# Mutating a minibinder against 26S proteasome non-ATPase regulatory subunit 8

The target is 26S proteasome non-ATPase regulatory subunit 8 from Ascaridoidea.

Target sequence: MQKLDVIHKKLLDEWKKDEKRDLKLVGRILQDAKDAMNNMDSLKGLSDAALVTIHRDLFEIDALYAALRADFDGFHEAITIVLNFYESYSSGGESPNKYLMIGLDLMYLLATNHLAEFHMLLERVDQSIQQSNPYISTPVKLEQSLIEGVYNKVVALILSSHPPPSPFFSATSALLISPSSLPPLLNSNVFT

Starting binder: MSELEKELDELIEEAVEVKLEAMENGDDDELLREWFKIILRMMKVLFKMQREKEKEEEEEEEQ

This is the structural model for those sequences.
Amino acid sequence: MQKLDVIHKKLLDEWKKDEKRDLKLVGRILQDAKDAMNNMDSLKGLSDAALVTIHRDLFEIDALYAALRADFDGFHEAITIVLNFYESYSSGGESPNKYLMIGLDLMYLLATNHLAEFHMLLERVDQSIQQSNPYISTPVKLEQSLIEGVYNKVVALILSSHPPPSPFFSATSALLISPSSLPPLLNSNVFT
Amino acid sequence: MSELEKELDELIEEAVEVKLEAMENGDDDELLREWFKIILRMMKVLFKMQREKEKEEEEEEEQ
């Protein structure tokens, strides 16, 4: 079995090819890396710092690889490991991909209708970063656009039924237009 | 930068349309896959925006 640092370099070399990367080869290298992590001979001579960096890079790429293949279960497993890794080993230096990965998980949580977890993850990010980092501000904008899209569909349904509406219908329309009263009614799929 | 921001806004609109369609028709695996493809395109745009921001900061510090 190859040493883990050799496998790590092979993975990075293939991943940096971007659009030219061979995804079948990436999948094989990822499997080799996971097998090597369970083999003490493959870990020999590597410092704790090197192992932390290799582990982090590996699961970051594993999550992106799963996303590229629409492997939602594989993505969830990998991104959970990555985010736990950032919390456990934050003292040395941050991954340059930290906010990319957080942003991707935020968008996954929107896709899978886990809005409570979306807001919990978002609250763990500093407020200044939420406004200044496009990886974080983009999922926030996407959620706001989704809420507006749902609201507009509901309003269009109400307006197409009977204009001018009865007094009862008009009062109901005013309640549905209020942002504070609409999200629970508009987002029934979100709360399933 | 302005072109990348415009591309991002277009991708956000596309993602919203696909998600609303998925909500109307149930969470169909095909629509969820389409949503993820749009997300990955957004991530490529965001990566380019981050690289341009880093390049600008490096040039200002060297000056």

Every complex described here is a computed model, and each binding outcome is a prediction drawn from those models, not a measurement.

## The helical faces against S145, F72 and M107

The first mutant, V16I in helix 1 of the binder, is predicted to bind worse than the starting design, which serves as the baseline. Valine and isoleucine both rest against the target's S145 and L146, so the extra carbon finds no new partner. Meanwhile the binder's I12, one turn away, loses touch with the target's L142. A plausible reading is that the larger side chain props the helix slightly off the surface. Valine stays.

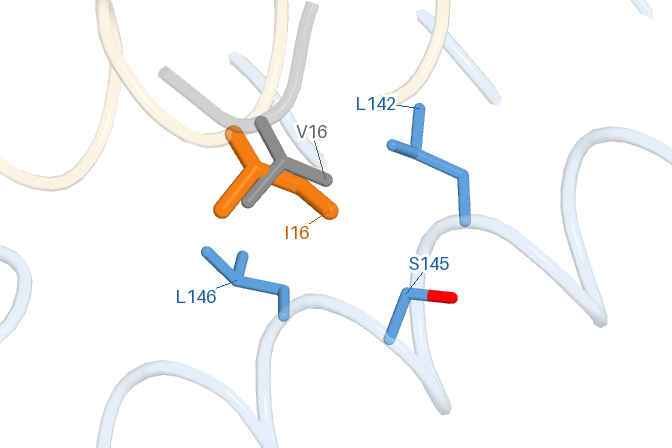
V16I beside the target's L142, S145 and L146, with the old side chain in gray, the new one in orange and target residues in blue. The close-ups each come from a single predicted structure, whose polar contacts are dashed; the text counts only contacts that most of the models share.

With F36Y and M42R together in helix 2, the modelled interface deteriorates sharply. F36 lies against the target's A67, F72 and Y108, whereas tyrosine keeps only F72, and the binder's L32 comes away from the target's F72 and A111. Arginine at 42 retains the methionine's contact with the target's M107 and also reaches T138. Both mutations bring polar groups to largely nonpolar surfaces, where shedding water is costly, so either could be responsible.

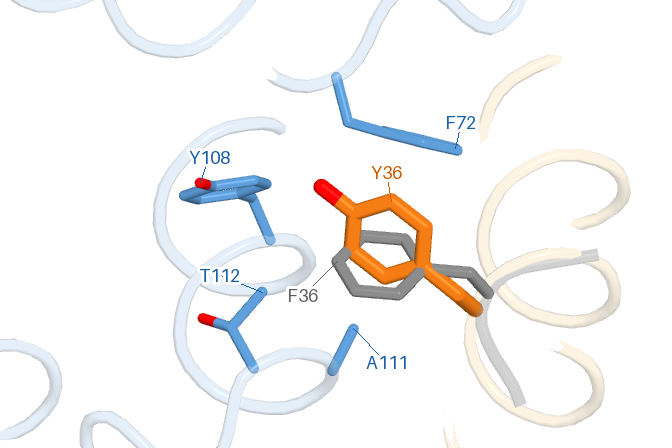
F36Y with the target's F72, Y108, A111 and T112, the old binder overlaid on the new pose.

Pairing D9Y in helix 1 with M49Y in helix 2 is predicted to be damaging. D9 forms a salt bridge with the target's K141, which the tyrosine only grazes. At 49, where methionine has no lasting contact, the new ring settles on the target's P134. The added packing may not make up for the lost charge pair, though neither mutation is tested alone.

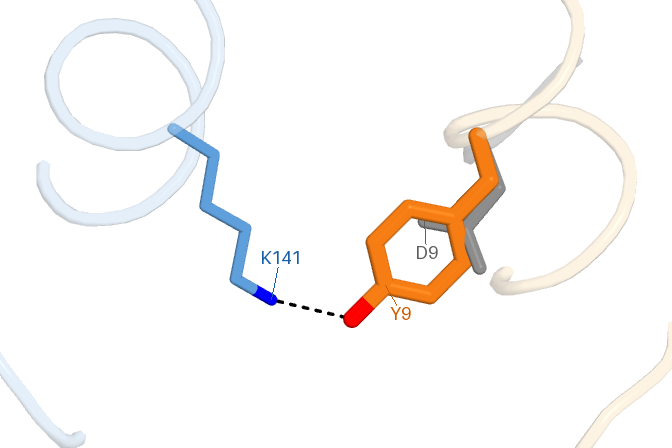
D9Y next to the target's K141.

I39V, in the middle of helix 2, is predicted to be tolerated. The shorter side chain still meets the target's M107, although the binder's L8 slips off the target's T138. Either branched hydrophobic residue seems adequate here. With nothing gained, the baseline keeps isoleucine.

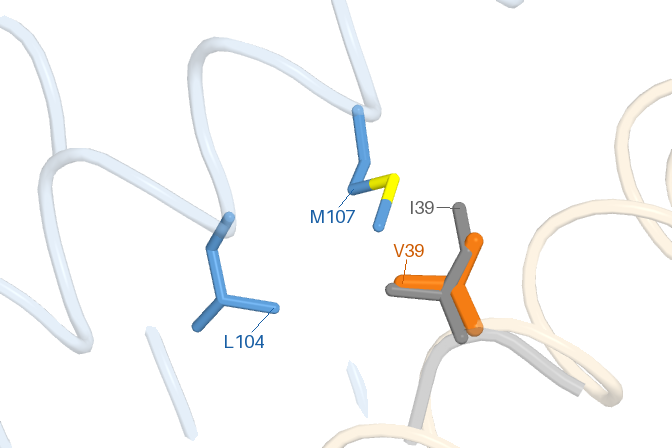
I39V with the target's L104 and M107.

## The N113 region and the contact at T138

The mutant carrying K19G and E24N, both in helix 1, is predicted to bind much worse. K19 does two jobs: its hydrocarbon stem lies on the target's A111 and L146, while its amino group hydrogen-bonds to the A111 backbone and to N113. Glycine can do neither, and it is also a poor helix former.

At 24, a salt bridge with the target's K153 gives way to a neutral hydrogen bond. The binder's L20 gains a backbone hydrogen bond to that same lysine, but its I12 leaves the target's L142 and its D27 leaves N113. So much changes that the loss cannot be assigned to one position.

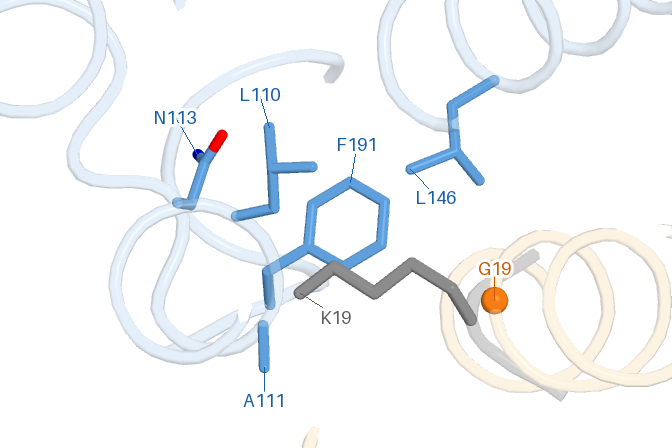
K19G among the target's L110, A111, N113, L146 and F191.

Combining L8F with K19M in helix 1 is also predicted to be severely damaging. Phenylalanine sits on the target's T138 just as leucine does. Methionine preserves the lysine's packing on the target's A111 and L146, but has no amino group to donate hydrogen bonds. The binder's D27 again loses the target's N113, and its I12 loses K141. This suggests that filling the space at 19 is not enough and the polar tip matters, although L8F may contribute.

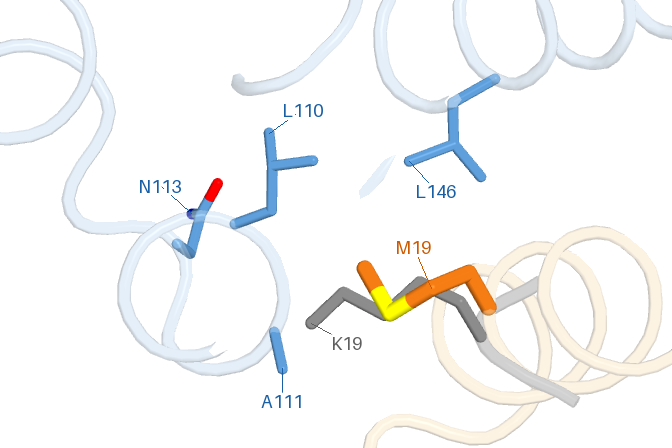
K19M with the target's L110, A111, N113 and L146.

L8H together with D27L, in the loop between the helices, leaves predicted binding about where it was. Histidine keeps the packing on the target's T138 and adds a hydrogen bond to it. Leucine at 27 gives up the aspartate's hydrogen bond to the target's N113 and merely brushes A111 and T112.

Around them, the binder's K19 and W35 gain hydrogen bonds to the target backbone at L110 and M107 respectively. The binder's A15 meets the target's L142, while its L32 leaves A111. The gains and losses may simply cancel, and the baseline is unchanged.

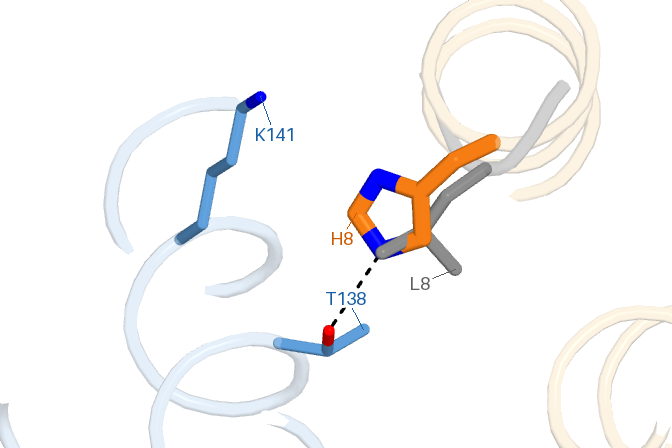
L8H beside the target's T138 and K141.

On its own, L8Y is predicted to be tolerated. Like histidine, tyrosine both packs against the target's T138 and hydrogen-bonds to it. The binder's M42 also reaches that threonine, but D9 loses its salt bridge to the target's K141. Position 8 evidently has room for a polar ring, yet an extra hydrogen bond does not guarantee a better interface. Leucine is kept.

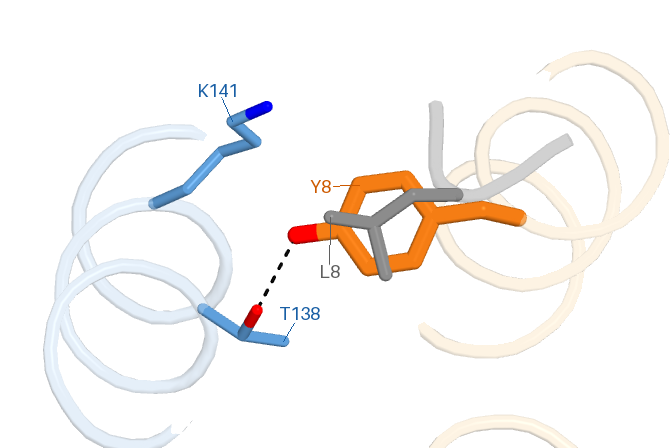
L8Y beside the target's T138 and K141.

When D27L is paired with F47Q in helix 2, the modelled interface improves. F47 makes only glancing contact with the target's Y135, whereas the slimmer, more flexible glutamine lies against L100. L27 behaves as before, giving up the target's N113 for a light touch on A111 and T112. The backbone hydrogen bonds from the binder's K19 to the target's L110 and from W35 to M107 reappear. The binder's D29 meets the target's F72, and L32 again leaves A111.

Because those backbone bonds turn up in both D27L mutants, the loop mutation probably encourages them. The earlier pairing brings no net gain, however, and neither mutation is tested alone, so the credit belongs to the pair. Both enter the baseline.

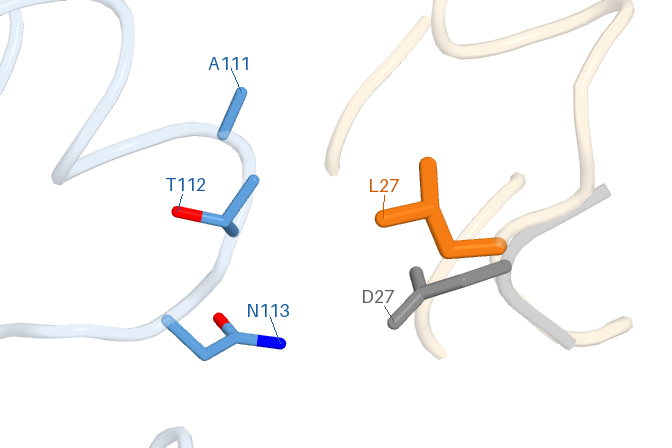
D27L with the target's A111, T112 and N113.

## Helix 2 against M107 and Y108

W35Y makes no appreciable difference to predicted binding. The tyrosine hydroxyl can stand in for the tryptophan's ring NH, preserving the hydrogen bond to the target's M107 backbone, and the ring still rests on A111. The smaller residue no longer reaches the target's L142, and the binder's D29 drifts off F72. Those contacts appear dispensable, but the mutant is not adopted.

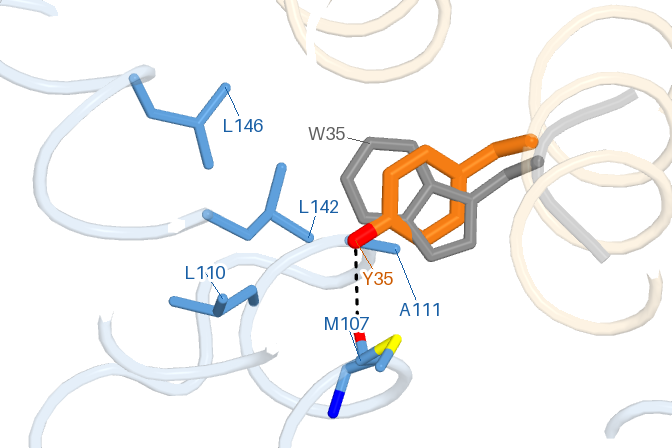
W35Y among the target's M107, L110, A111, L142 and L146.

Making W35Y and F36M at once is predicted to be advantageous. Y35 has the same contacts as in the single mutant, and the binder's D29 again leaves the target's F72. In the baseline, F36 touches the target's A67, F72, F75 and Y108, while methionine keeps just F72 and Y108.

Since W35Y alone is neutral, the gain points to F36M, at least with tyrosine next door. The shorter list of partners does not explain it. Perhaps a flexible nonpolar chain fits between the target's aromatic residues more comfortably than a rigid ring, which would also be consistent with the poor showing of the F36Y pair. The baseline takes both mutations.

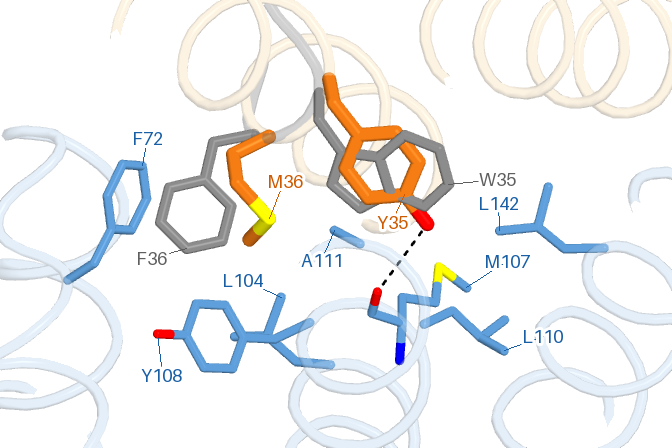
W35Y and F36M with the target's F72, L104, M107, Y108, L110, A111 and L142.

## The V150, A67 and N113 patches

M23R in helix 1, with K53Q toward the end of helix 2, is predicted to be tolerated. Arginine lies on the target's V150 as methionine does, presumably through its long stem, and neither residue at 53 has a lasting target contact. The binder's Q50 gains a hydrogen bond to the target's Y135, while K19 loses its bond to the L110 backbone. Neither mutation is carried forward.

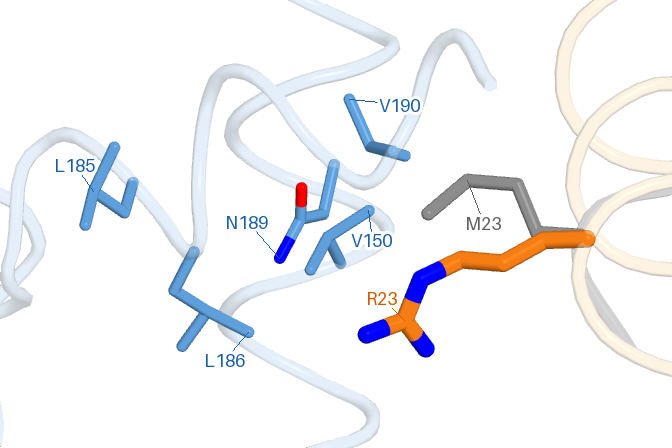
M23R near the target's V150, L185, L186, N189 and V190.

The modelled interface deteriorates badly with D9F and L40Q. Phenylalanine at 9 forfeits the salt bridge with the target's K141 and finds nothing to replace it. In helix 2, L40 packs against the target's A67 and L68, and glutamine exchanges that for a hydrogen bond to the A67 backbone, probably a poor trade on a nonpolar patch. This is another setback involving an aromatic residue at 9, but again its share cannot be separated from its partner's.

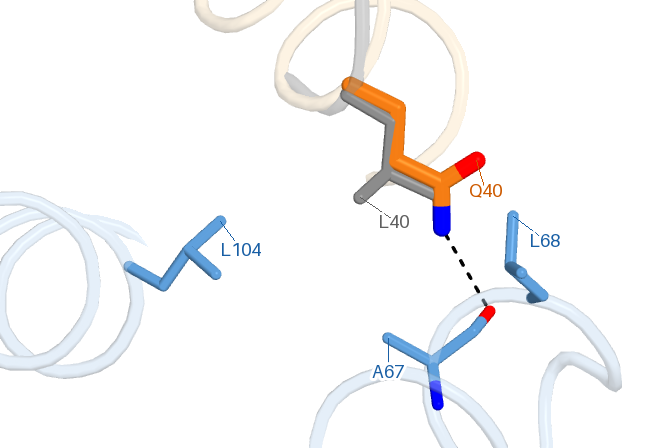
L40Q with the target's A67, L68 and L104.

A mutant with K19L and E24I is predicted to bind far worse than the baseline, and the binder shifts on the target. K19's hydrogen bonds to the target's L110, A111 and N113 vanish, and the leucine ends up against T138 instead. I24 has no lasting contact, where glutamate pairs with the target's K153. The binder's D9 and I12 also lose the target's K141, and M36 loses Y108. These scattered losses suggest that the charged residues help hold the binder in register.

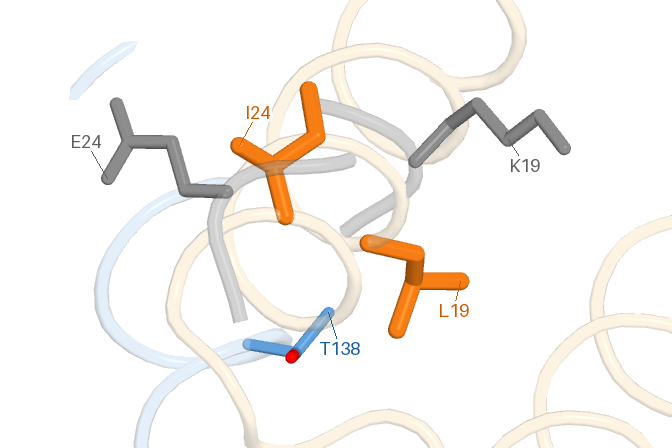
K19L and E24I with the target's T138, the old binder overlaid on the new pose.

For M23V with L27M, predicted binding is essentially unchanged. Valine barely reaches the target's V150 and V190, while methionine in the loop settles on A111. The binder's Y35 gains packing on the target's M107. K19 trades its backbone hydrogen bonds to the target's L110 and A111 for packing on A111, but keeps its bond to N113. Those backbone bonds therefore look negotiable as long as the lysine is present. The baseline stands.

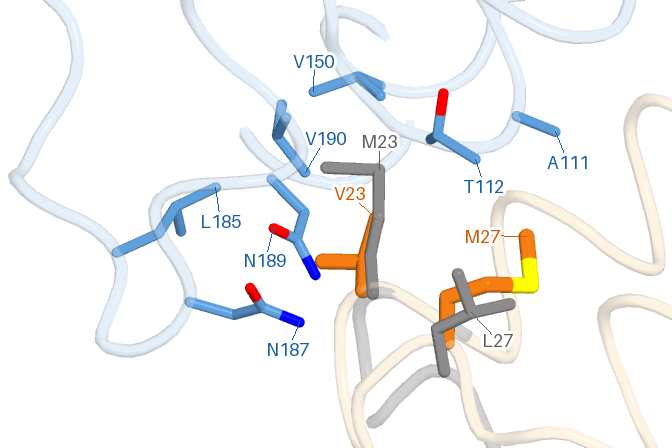
M23V and L27M with the target's A111, T112, V150, L185, N187, N189 and V190.

## Around L104, Y135 and L142

M42K plus L46F, both in helix 2, is predicted to be highly damaging. The mutant cannot be placed on the target with any confidence, so its contacts are unknown. In the baseline, M42 touches the target's M107, and L46 nestles against P134, Y135 and T138. A charge beside a nonpolar surface could be the problem, as with the M42R pair, and so could a ring too large for the leucine's space.

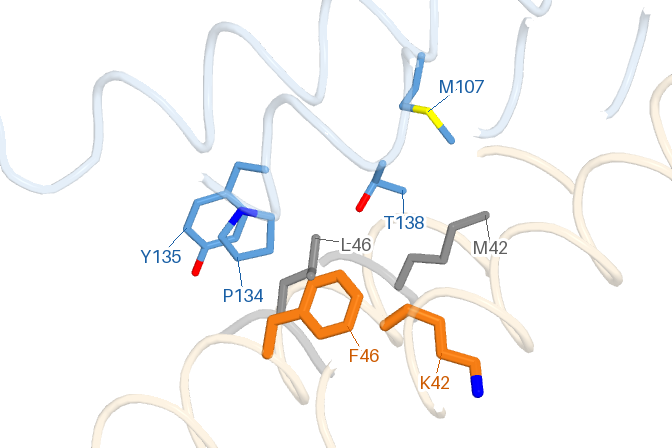
L46F and M42K with the target's M107, P134, Y135 and T138.

With the single mutation M43I, the binder is predicted to bind better. Methionine touches the target's L100, L104, M107 and Y135, and isoleucine keeps all of these but Y135. The binder's Q47 also leaves that tyrosine, while Q50 now packs against it and forms a hydrogen bond.

A compact branched side chain may suit this hydrophobic patch, with less flexibility to lose on binding. The Q50 hydrogen bond is unlikely to be the whole explanation, since it also appears in the neutral M23R and K53Q mutant. M43I joins the baseline.

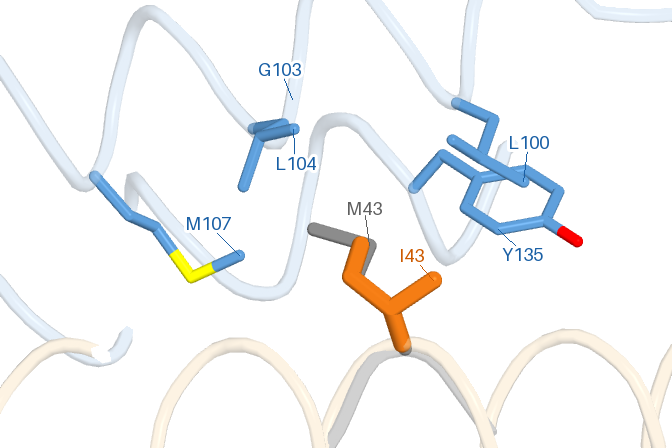
M43I among the target's L100, G103, L104, M107 and Y135.

Introducing I12Y in helix 1 and R33I in helix 2 makes the modelled interface deteriorate markedly. Tyrosine retains the isoleucine's contacts with the target's K141 and L142 and extends to T138, which the binder's L8 loses. I33 meets the target's A70 and F72, as arginine does. The binder's I43 moves from the target's L104 toward Y135, and Q50 stops packing on Y135. The bulky ring may be crowding its neighbours, although removing the charge at 33 could also matter. Neither mutation is kept.

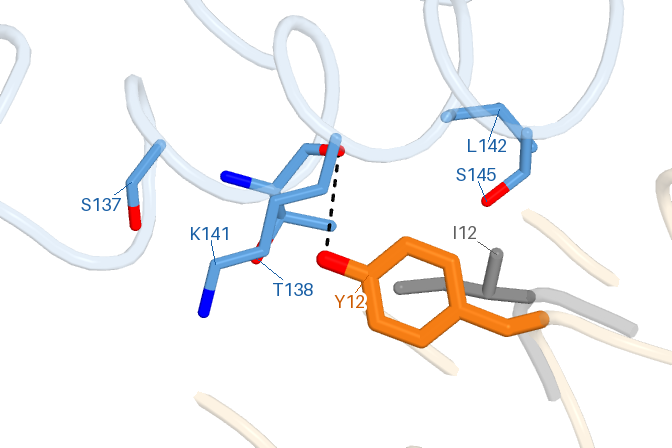
I12Y with the target's S137, T138, K141, L142 and S145.

## The resulting interface

The best design overall carries D27L, W35Y, F36M, M43I and F47Q. It is predicted to bind far better than the starting design, and its interface is modelled with confidence.

Final binder: MSELEKELDELIEEAVEVKLEAMENGLDDELLREYMKIILRMIKVLQKMQREKEKEEEEEEEQ

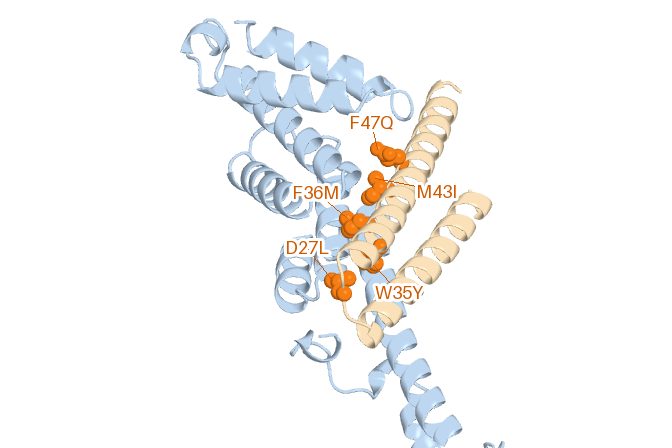
The whole final complex, with the target in pale blue, the binder in pale orange and the side chains that differ from the start as orange spheres.

Along helix 1, the predictions favor modest aliphatic residues framed by charges. The binder's I12, V16 and L20 cover the target surface from L142 to V150, while D9 and E24 pair with the target's K141 and K153. K19 combines packing with hydrogen bonds around the target's A111 and N113. Every mutant that replaces it is predicted to bind much worse, though each also carries another mutation.

Along helix 2, the predictions favor methionine at 36 against the target's F72 and Y108, leucine at 40 against A67 and L68, isoleucine at 43 against L100, L104 and M107, and leucine at 46 against P134 and Y135. Position 35 suits an aromatic hydrogen-bond donor facing the target's M107 backbone, and 39 accepts isoleucine or valine. Glutamines at 47 and 50 meet the target's L100 and Y135, with Q47 favored in combination with L27. Binder positions 8, 23, 27 and 53 allow more variety.

The predictions argue against extra bulk at binder position 16. On the weaker evidence of paired mutations, they also argue against rings at 12 or 46, polar groups at 36 or 40, a positive charge at 42, and removing the charges at 9, 19 or 24.